Engineer: The target is bacterial 6,7-dimethyl-8-ribityllumazine synthase: MREIKGRMDASGKRFVVIVSRWNELVTSALLSGALDELARHGEPEVEVIHVPGAWEIPAAASAAIEKKPPSAILALGCILQGETPHAGNLAAEVGSALMRMQVEKHLPIAWGILTPDSVEQALDRAGLKHGNKGREAALAAIEMADLLGRL

The starting binder is a nanobody: QVQLQESGGGLVQPGGSLRLSCAASGFTGNIVIMSWVRQAPGEGREWVSSIKTSDGKKYYDDSVKGRFTIARDNVKNTLYLLMDSLKSDDTAVYYCTTDLSVPGRPGLLTVWGQGTQVTVSS

In silico complex, binder last:
């Protein structure tokens, strides 16, 4: 029996972090958490791409892959469900596009997109500090980047 | 457009106190949340505290609870941060931010001030 497992080692790897600007109080916290987590696991090469909103994340991911594929991509954003009548559709469309890219390009794209009802809901639950989706996305990206390099 | 100007930073000894101010000018009626965010040299931005403009509810990062107080003067559109029991770890540039509701757009627009330096050293 042969078991293949990714290690939590980002050293020698390159990561692209795509972060949306709308709701920047939230998305900057996601970015800070992700960058801190990446640094803690080997200080990899990191490129940060800023886009207007979550809708633009798939386009930036696609362009980054075409230019120079990284070891993994982190998709960081915030979609306020109470502020747009179609927020659920937006998250689903973004998720579908990113999932397809992951499969077709054999490249991990970690999901760090929050869909809170409001900015204060995220703050009230301490979501920016505890359970930071940016940190969670970085951990997944590191493990998957290493795993795929072993296959 | 909203413009933010911080003041009140400076050099202080450990255990000391400072009061930061942030004056908001321009079209301020769409401000939903006002916040303080800090950044130490070589570090990422760290959220410190927020206040919701509609009801005055206040939020604090665990690292500053009991030591820092956020307050807002609605008449002057001025945000304050009263910092007590300062530690060397509190050394950073402190930014004032506002999150604005923009008609017809999803999400909030964040406006950043230029920052004011707080240095805690003996």
């Amino acid at each position: 029996m042969r078991e293949i497992k990714g290690r939590m080692d980002a050293s020698g790897k390159r990561f692209v972090v795509i972060v949306s600007r709308w709701n920047e109080l939230v998305t900057s916290a996601l970015l800070s958490g992700a960058l801190d987590e990446l640094a803690r696991h080997g200080e990899p090469e990191v490129e940060v791409i800023h886009v207007p909103g979550a809708w633009e994340i798939p386009a930036a991911a696609s362009a980054a892959i075409e230019k120079k594929p990284p070891s993994a991509i982190l998709a960081l954003g915030c979609i306020l469900q109470g502020e747009t009548p179609h927020a659920g559709n937006l998250a689903a469309e973004v998720g579908s596009a990113l999932m397809r890219m992951q499969v077709e390009k054999h490249l991990p794209i970690a999901w760090g997109i929050l869909t809170p009802d409001s900015v204060e809901q995220a703050l009230d639950r301490a979501g920016l500090k505890h359970g930071n989706k940016g940190r969670e996305a970085a951990l997944a990206a590191i493990e998957m980047a290493d795993l795929l390099g072993r296959l | 457009q909203v413009q933010l100007q911080e003041s009140g930073g400076g050099l202080v000894q450990p255990g000391g106190s400072l009061r930061l101010s942030c004056a908001a000018s321009g079209f301020t009626g769409n401000i939903v949340i006002m916040s303080w965010v800090r950044q130490a040299p070589g570090e990422g931005r760290e959220w410190v505290s927020s206040i919701k403009t509609s009801d005055g509810k206040k939020y604090y990062d665990d690292s500053v609870k009991g030591r820092f107080t956020i307050a807002r003067d609605n008449v002057k559109n001025t945000l304050y941060l009263l910092m007590d029991s300062l530690k060397s770890d509190d050394t950073a540039v402190y930014y004032c931010t506002t999150d604005l509701s923009v008609p017809g757009r999803p999400g909030l627009l964040t406006v950043w001030g230029q920052g004011t330096q707080v240095t805690v050293s003996s």

How does it sit?

Analyst: All structures and binding outcomes here are computed predictions, not measurements. Numbering is sequential along each chain, without an antibody scheme.

In the binder's CDR3 loop, the Leu108 backbone hydrogen-bonds to target Asn23, while Arg105 and Leu109 rest against target Trp22. Binder Ser35, Asp99 and Thr110 gather around target Leu25. Binder Ile33, Trp47, Lys52 and Tyr59 meet the target helix bearing Val119, Glu120 and Leu123. From the binder's framework, Arg45 and Trp112 hydrogen-bond to target Ser32 and Glu24, respectively.

Engineer: Binder Ile33 touches target Val119. Is Ile33Leu worth it?

Analyst: Probably, yes. A gain in binding is predicted, making this the best design so far. Leu33 still touches Val119. Elsewhere, binder Ser101 gains a hydrogen bond to target Glu83, and binder Pro106 meets target Trp22 and hydrogen-bonds through its backbone to target Thr84. Leucine's different branching may let CDR3 settle better.

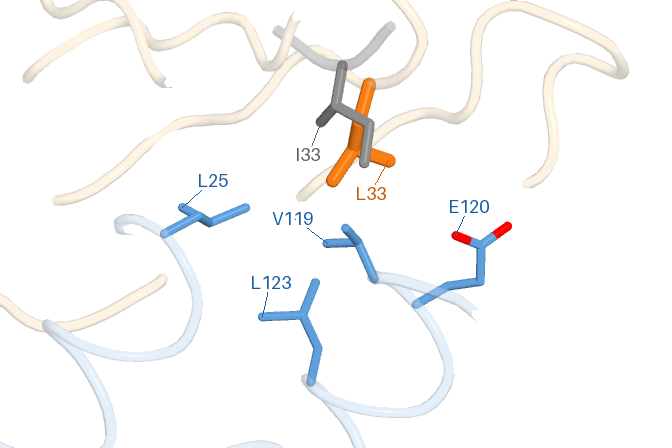
Ile33Leu beside target Leu25, Val119, Glu120 and Leu123, with the old side chain gray, the new orange and the target blue. Dashes in these pictures mark polar contacts in a single prediction; the text follows the consensus of the predictions, so the two can differ.

Engineer: Binder Asp99 contacts target Leu25, and Arg105 target Trp22. What happens with Asp99Ile and Arg105Phe?

Analyst: Predicted binding gets much weaker, so both are dropped. No reliable pose emerges. Replacing charges with hydrophobic groups may unsettle the loop, but neither edit can be singled out.

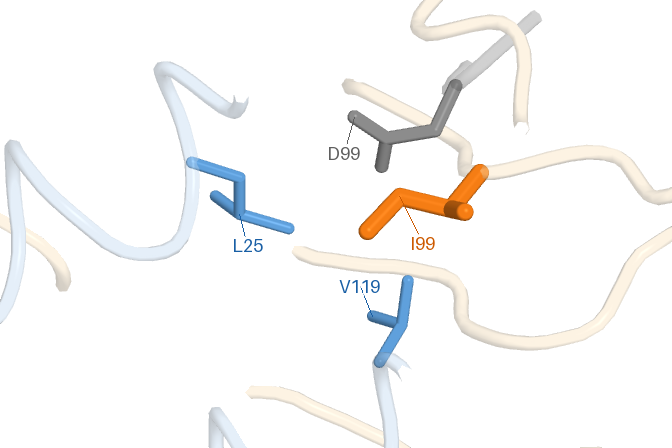
Asp99Ile beside target Leu25 and Val119.

Engineer: Binder Gly107 grazes target Trp22, Asn23 and Glu83. Does the binder attach better after Gly107Val?

Analyst: No, it is predicted to attach less well, so glycine stays. Valine lies against Trp22, but the recently gained contacts of binder Ser101 and Pro106 disappear. A side chain here probably crowds the loop.

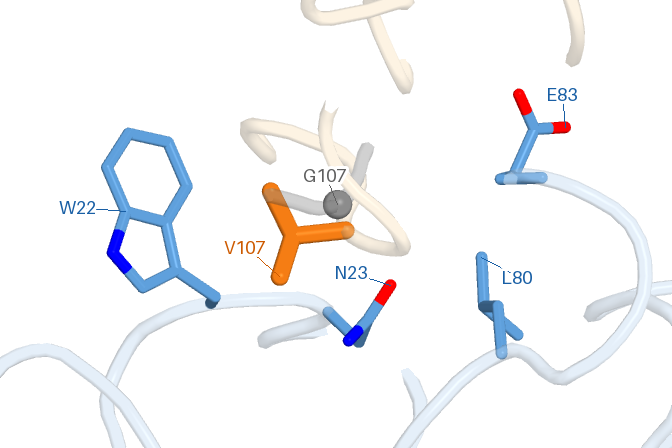
Gly107Val beside target Trp22, Asn23, Leu80 and Glu83.

Engineer: Back to the binder residues on target Leu25 and Trp22: would Asp99Glu with Arg105Gly leave binding unaffected?

Analyst: No, predicted binding rises greatly, and both carry forward. Glu99 keeps the Leu25 contact, while Gly105 leaves Trp22 and only brushes target Glu83. The longer acid may fit better, or glycine may relax the loop; this trial cannot separate them.

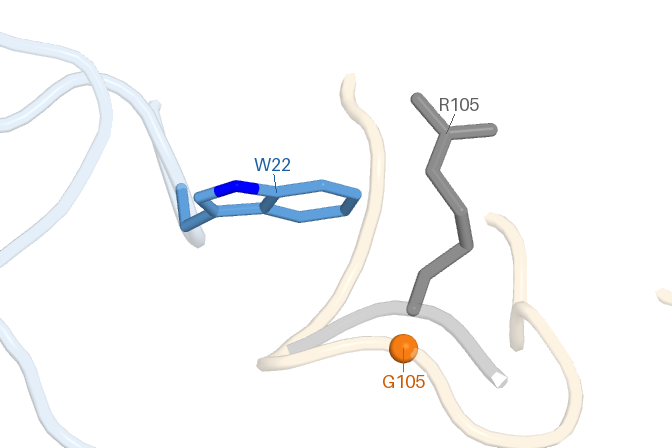
Arg105Gly beside target Trp22.

Engineer: Binder Ser35 touches target Leu25, Lys52 forms a salt bridge with target Glu120, and Gly105 brushes target Glu83. Would you expect Ser35Asp, Lys52Arg and Gly105Asn to help?

Analyst: No, they are expected to hinder engagement badly and are discarded. There is no dependable pose to explain why, though placing a charge against hydrophobic Leu25 could be costly.

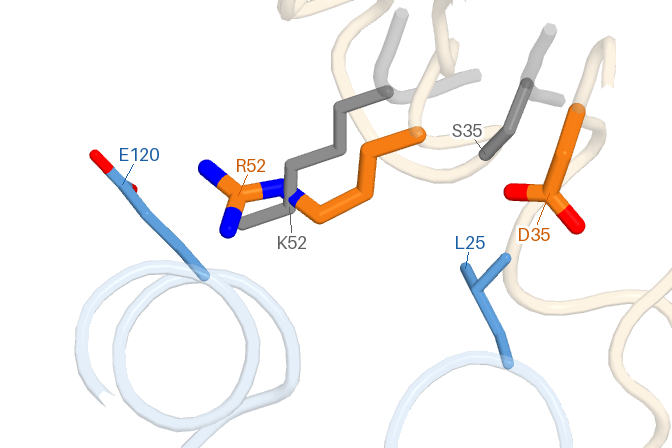
Lys52Arg and Ser35Asp beside target Leu25 and Glu120.

Engineer: Besides that Lys52 bridge, binder Ser101 hydrogen-bonds to target Glu83, and Thr110 to the backbone of target Glu24 and Leu25. True or false: Lys52Met, Ser101Lys and Thr110Lys would cost binding.

Analyst: True, a large loss is predicted, and the best design so far stands. The pose becomes uncertain. Removing those polar links may be responsible, but no single edit can be blamed.

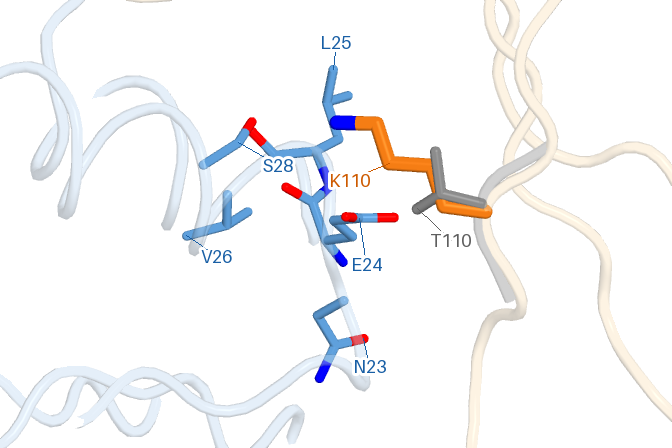
Thr110Lys, overlaid on the earlier pose, beside target Asn23, Glu24, Leu25, Val26 and Ser28.

Engineer: Binder Thr53 has no lasting target contact. Is Thr53Val worth making?

Analyst: Not for binding; little change is expected, so threonine stays. The similarly sized valine also stays clear of the target, which probably explains it.

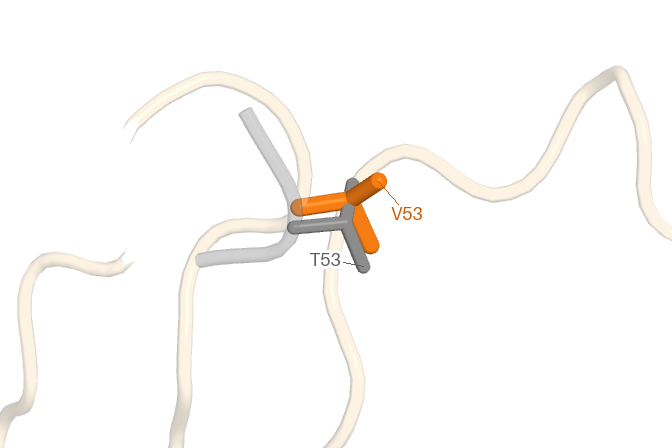
Thr53Val, with no target residue close enough to draw.

Engineer: Binder Gly29 and Lys58 also lack stable contacts. What happens with Gly29Ser and Lys58Thr?

Analyst: Predicted binding is roughly unchanged, and the pair is not kept. Neither new residue engages the target either.

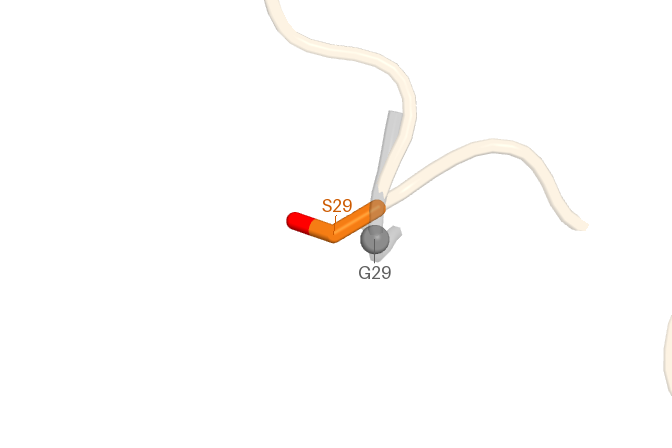
Gly29Ser, with no target residue within drawing range.

Engineer: Binder Leu33 touches target Val119, Lys52 pairs with target Glu120, and Gly107 skims target Trp22, Asn23, Glu83 and Thr84. Is attachment better after Leu33Ile, Lys52His and Gly107Leu?

Analyst: No, it is predicted to be far poorer, so none is kept. No trustworthy pose is available, leaving a weakened salt bridge and a crowded loop as guesses.

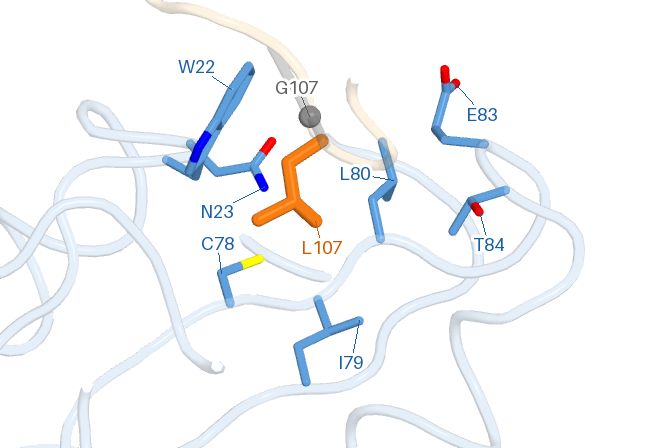
Gly107Leu among target residues including Trp22, Asn23, Leu80, Glu83 and Thr84.

Engineer: Binder Lys58 and Leu100 make no regular contact, while Ser101 hydrogen-bonds to target Glu83. Is it true that Lys58Thr, Leu100Asn and Ser101Lys would leave binding unaffected?

Analyst: No, modelled binding rises, and this becomes the best design so far. Thr58 and Asn100 remain off the target, while Lys101 lies against Glu83. Positive charge near that acid plausibly helps, although no salt bridge appears and this trial does not isolate it.

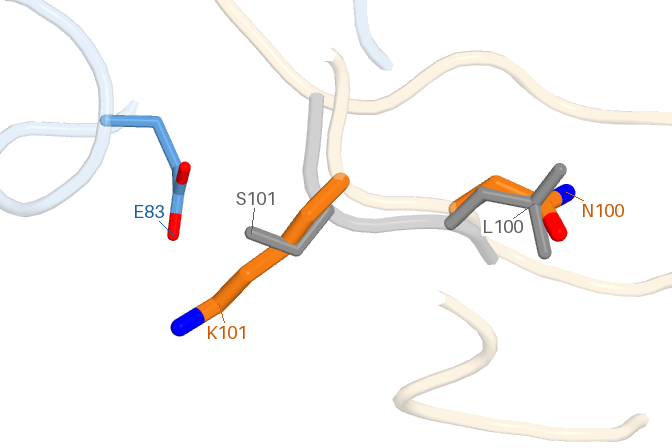
Ser101Lys and Leu100Asn with target Glu83.

Engineer: Binder Leu108 holds target Asn23 through its backbone and rests on target Leu80 and Glu83. Should Leu108Phe help?

Analyst: No, it is expected to hinder engagement, so leucine stays. Phenylalanine retains those contacts and adds target Val119, so the contacts do not explain the loss.

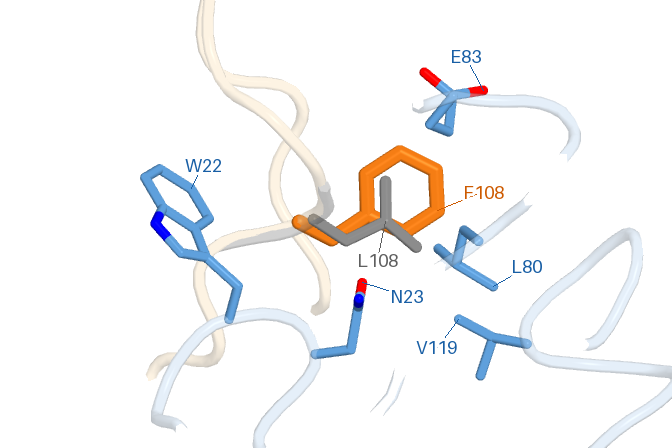
Leu108Phe beside target Trp22, Asn23, Leu80, Glu83 and Val119.

Engineer: Binder Leu33 meets target Val119, while Gly105 and Leu109 now only graze target Glu83 and Trp22, respectively. True or false: Leu33Lys, Gly105Leu and Leu109Val would cost binding.

Analyst: True, computed binding drops steeply, and the edits are rejected. The binder has no convincing placement. Lysine against hydrophobic Val119 is one suspect, but the other edits may contribute.

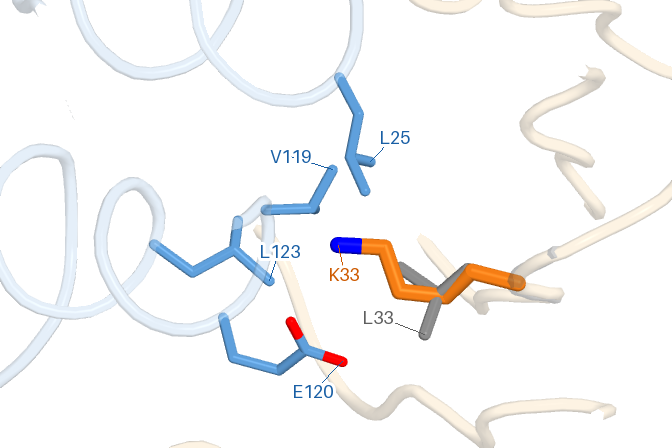
Leu33Lys, overlaid on the earlier pose, beside target Leu25, Val119, Glu120 and Leu123.

Engineer: Binder Ser50 just reaches target Leu25 and Leu123, and Leu108 sits on target Leu80 and Glu83. Are Ser50Ile and Leu108Thr worth it?

Analyst: Probably not; binding is predicted to fall sharply, so neither is kept. Ile50 meets Leu123 and binder Leu109 regains target Trp22. Thr108 still bonds to target Asn23 but leaves Leu80 and Glu83. Binder Pro106 loses its bond to target Thr84, and binder Trp112 its packing against target Glu24. Threonine may be too short and polar, or isoleucine may shift the binder.

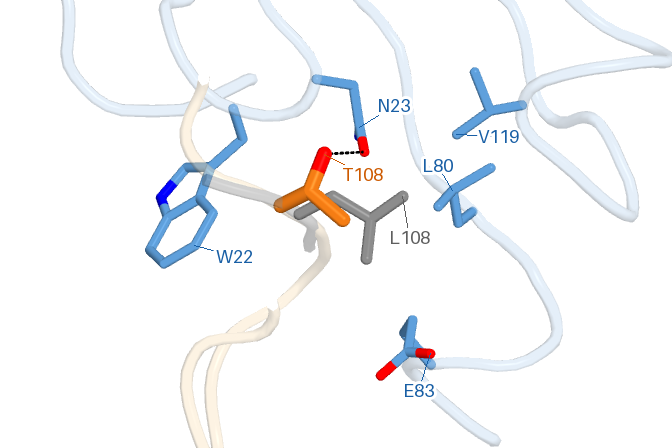
Leu108Thr beside target Trp22, Asn23, Leu80, Glu83 and Val119.

Engineer: Binder Gly107 still skims target Trp22, Asn23, Glu83 and Thr84. What happens with Gly107Tyr?

Analyst: Predicted binding gets much weaker, so glycine remains. Tyrosine contacts Trp22. Binder Pro106 gains a backbone bond to target Leu80 but loses Trp22 and its Thr84 bond, and binder Leu108 leaves Glu83. The ring seems to displace its neighbours.

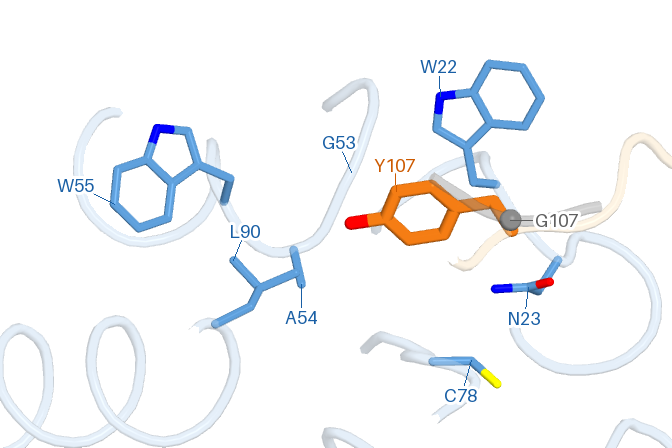
Gly107Tyr among target residues including Trp22, Asn23, Trp55 and Cys78.

Engineer: At that same lightly touching glycine, does Gly107Leu alone make the binder attach better?

Analyst: No, it is predicted to attach far less well, and the edit is dropped. Leucine takes over target Trp22 from binder Pro106, whose hydrogen bond to target Thr84 gives way to simple packing. Binder Leu108 again leaves target Glu83, suggesting similar crowding.

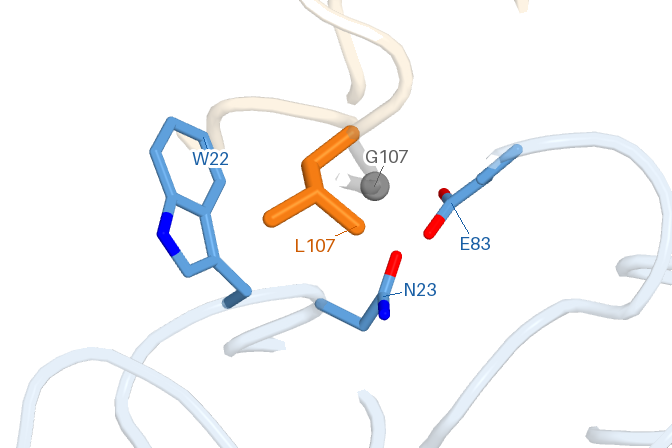
Gly107Leu beside target Trp22, Asn23 and Glu83.

Engineer: Binder Gly105 and Gly107 both brush target Glu83. Would Gly105Lys with Gly107Ser leave binding unaffected?

Analyst: No, predicted binding drops, so both glycines stay. Both new side chains reach target Trp22, but binder Pro106 loses Trp22 and its bond to target Thr84, and binder Leu108 loses Glu83. The familiar pattern suggests even serine disturbs position 107, though lysine may share the blame.

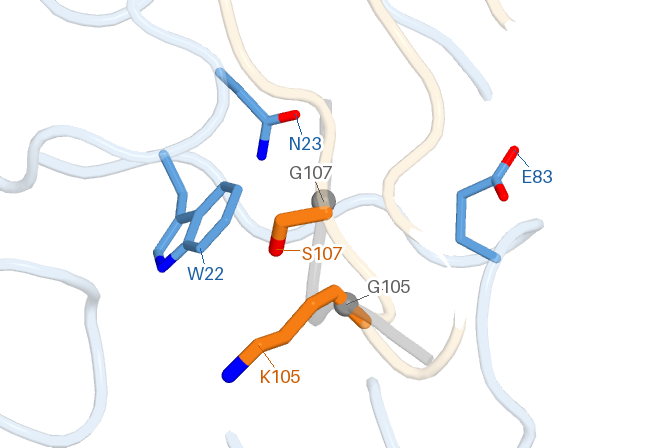
Gly107Ser and Gly105Lys beside target Trp22, Asn23 and Glu83.

Engineer: Binder Ser35 sits against target Leu25. Would you expect Ser35Trp to help?

Analyst: No, it is expected to hinder engagement severely, so serine stays. No clear pose emerges; tryptophan is probably too large for the space.

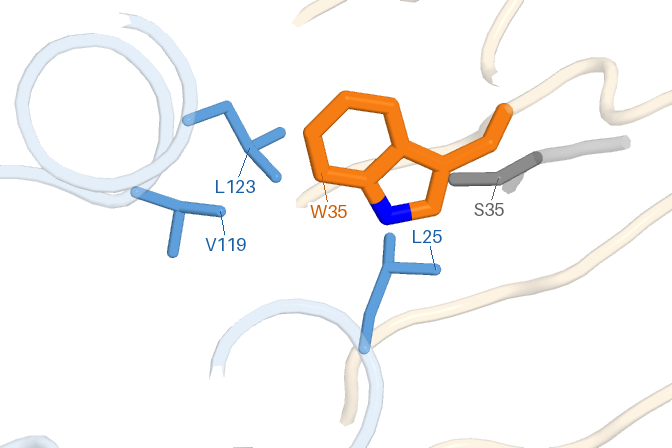
Ser35Trp beside target Leu25, Val119 and Leu123.

Engineer: Binder Lys101 lies against target Glu83. True or false: Lys101Ser would cost binding.

Analyst: True, a loss is predicted, so lysine stays. Serine does not recover its earlier hydrogen bond or hold any other contact. This isolates a benefit of lysine, probably from its reach and charge.

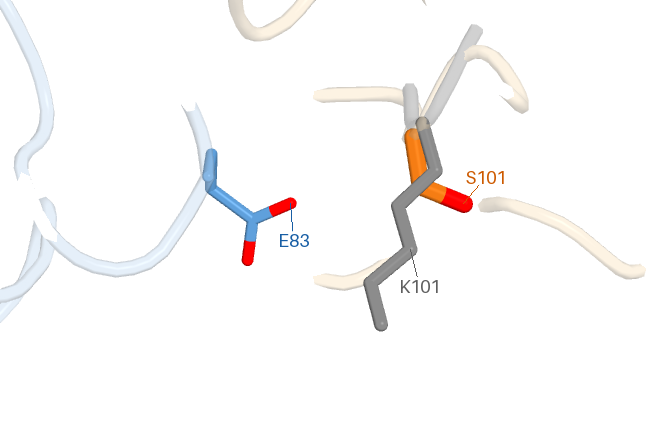
Lys101Ser with target Glu83.

Engineer: Which design is best overall?

Analyst: The one carrying Ile33Leu, Lys58Thr, Asp99Glu, Leu100Asn, Ser101Lys and Arg105Gly. It is predicted to bind far better than the start, with a confidently modelled interface: QVQLQESGGGLVQPGGSLRLSCAASGFTGNIVLMSWVRQAPGEGREWVSSIKTSDGKTYYDDSVKGRFTIARDNVKNTLYLLMDSLKSDDTAVYYCTTENKVPGGPGLLTVWGQGTQVTVSS

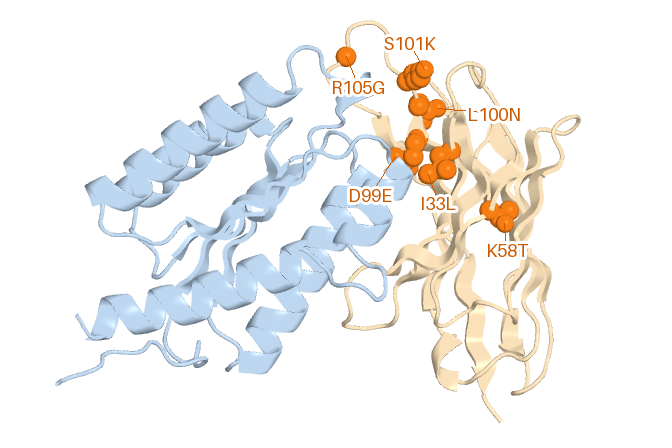
The final complex, with the target pale blue, the binder pale orange and side chains that differ from the start as orange spheres.

Engineer: What does this target want from a binder?

Analyst: The predictions favor a CDR3 fitted closely to the target's loops. That means glycine at binder position 107, Pro106 against target Trp22 and Thr84, leucine at 108 meeting target Asn23 and Leu80, and lysine at 101 beside target Glu83. Binder Glu99 and Gly105 are favored as a pair.

Along the target's helices, they favor leucine at binder position 33 against target Val119 and a small residue at 35 against target Leu25. The best design also retains binder Lys52's salt bridge to target Glu120, hydrogen bonds from binder Thr110 and Trp112 to target Glu24, and binder Trp47 against target Leu123 and Leu128, though no trial isolates these.

The predictions argue against side chains at binder position 107, bulk at 35 and phenylalanine at 108, and show little gain from the edits at 29, 53 and 58. Above all, they disfavor reaching target Trp22 at the expense of the neighbouring loop contacts.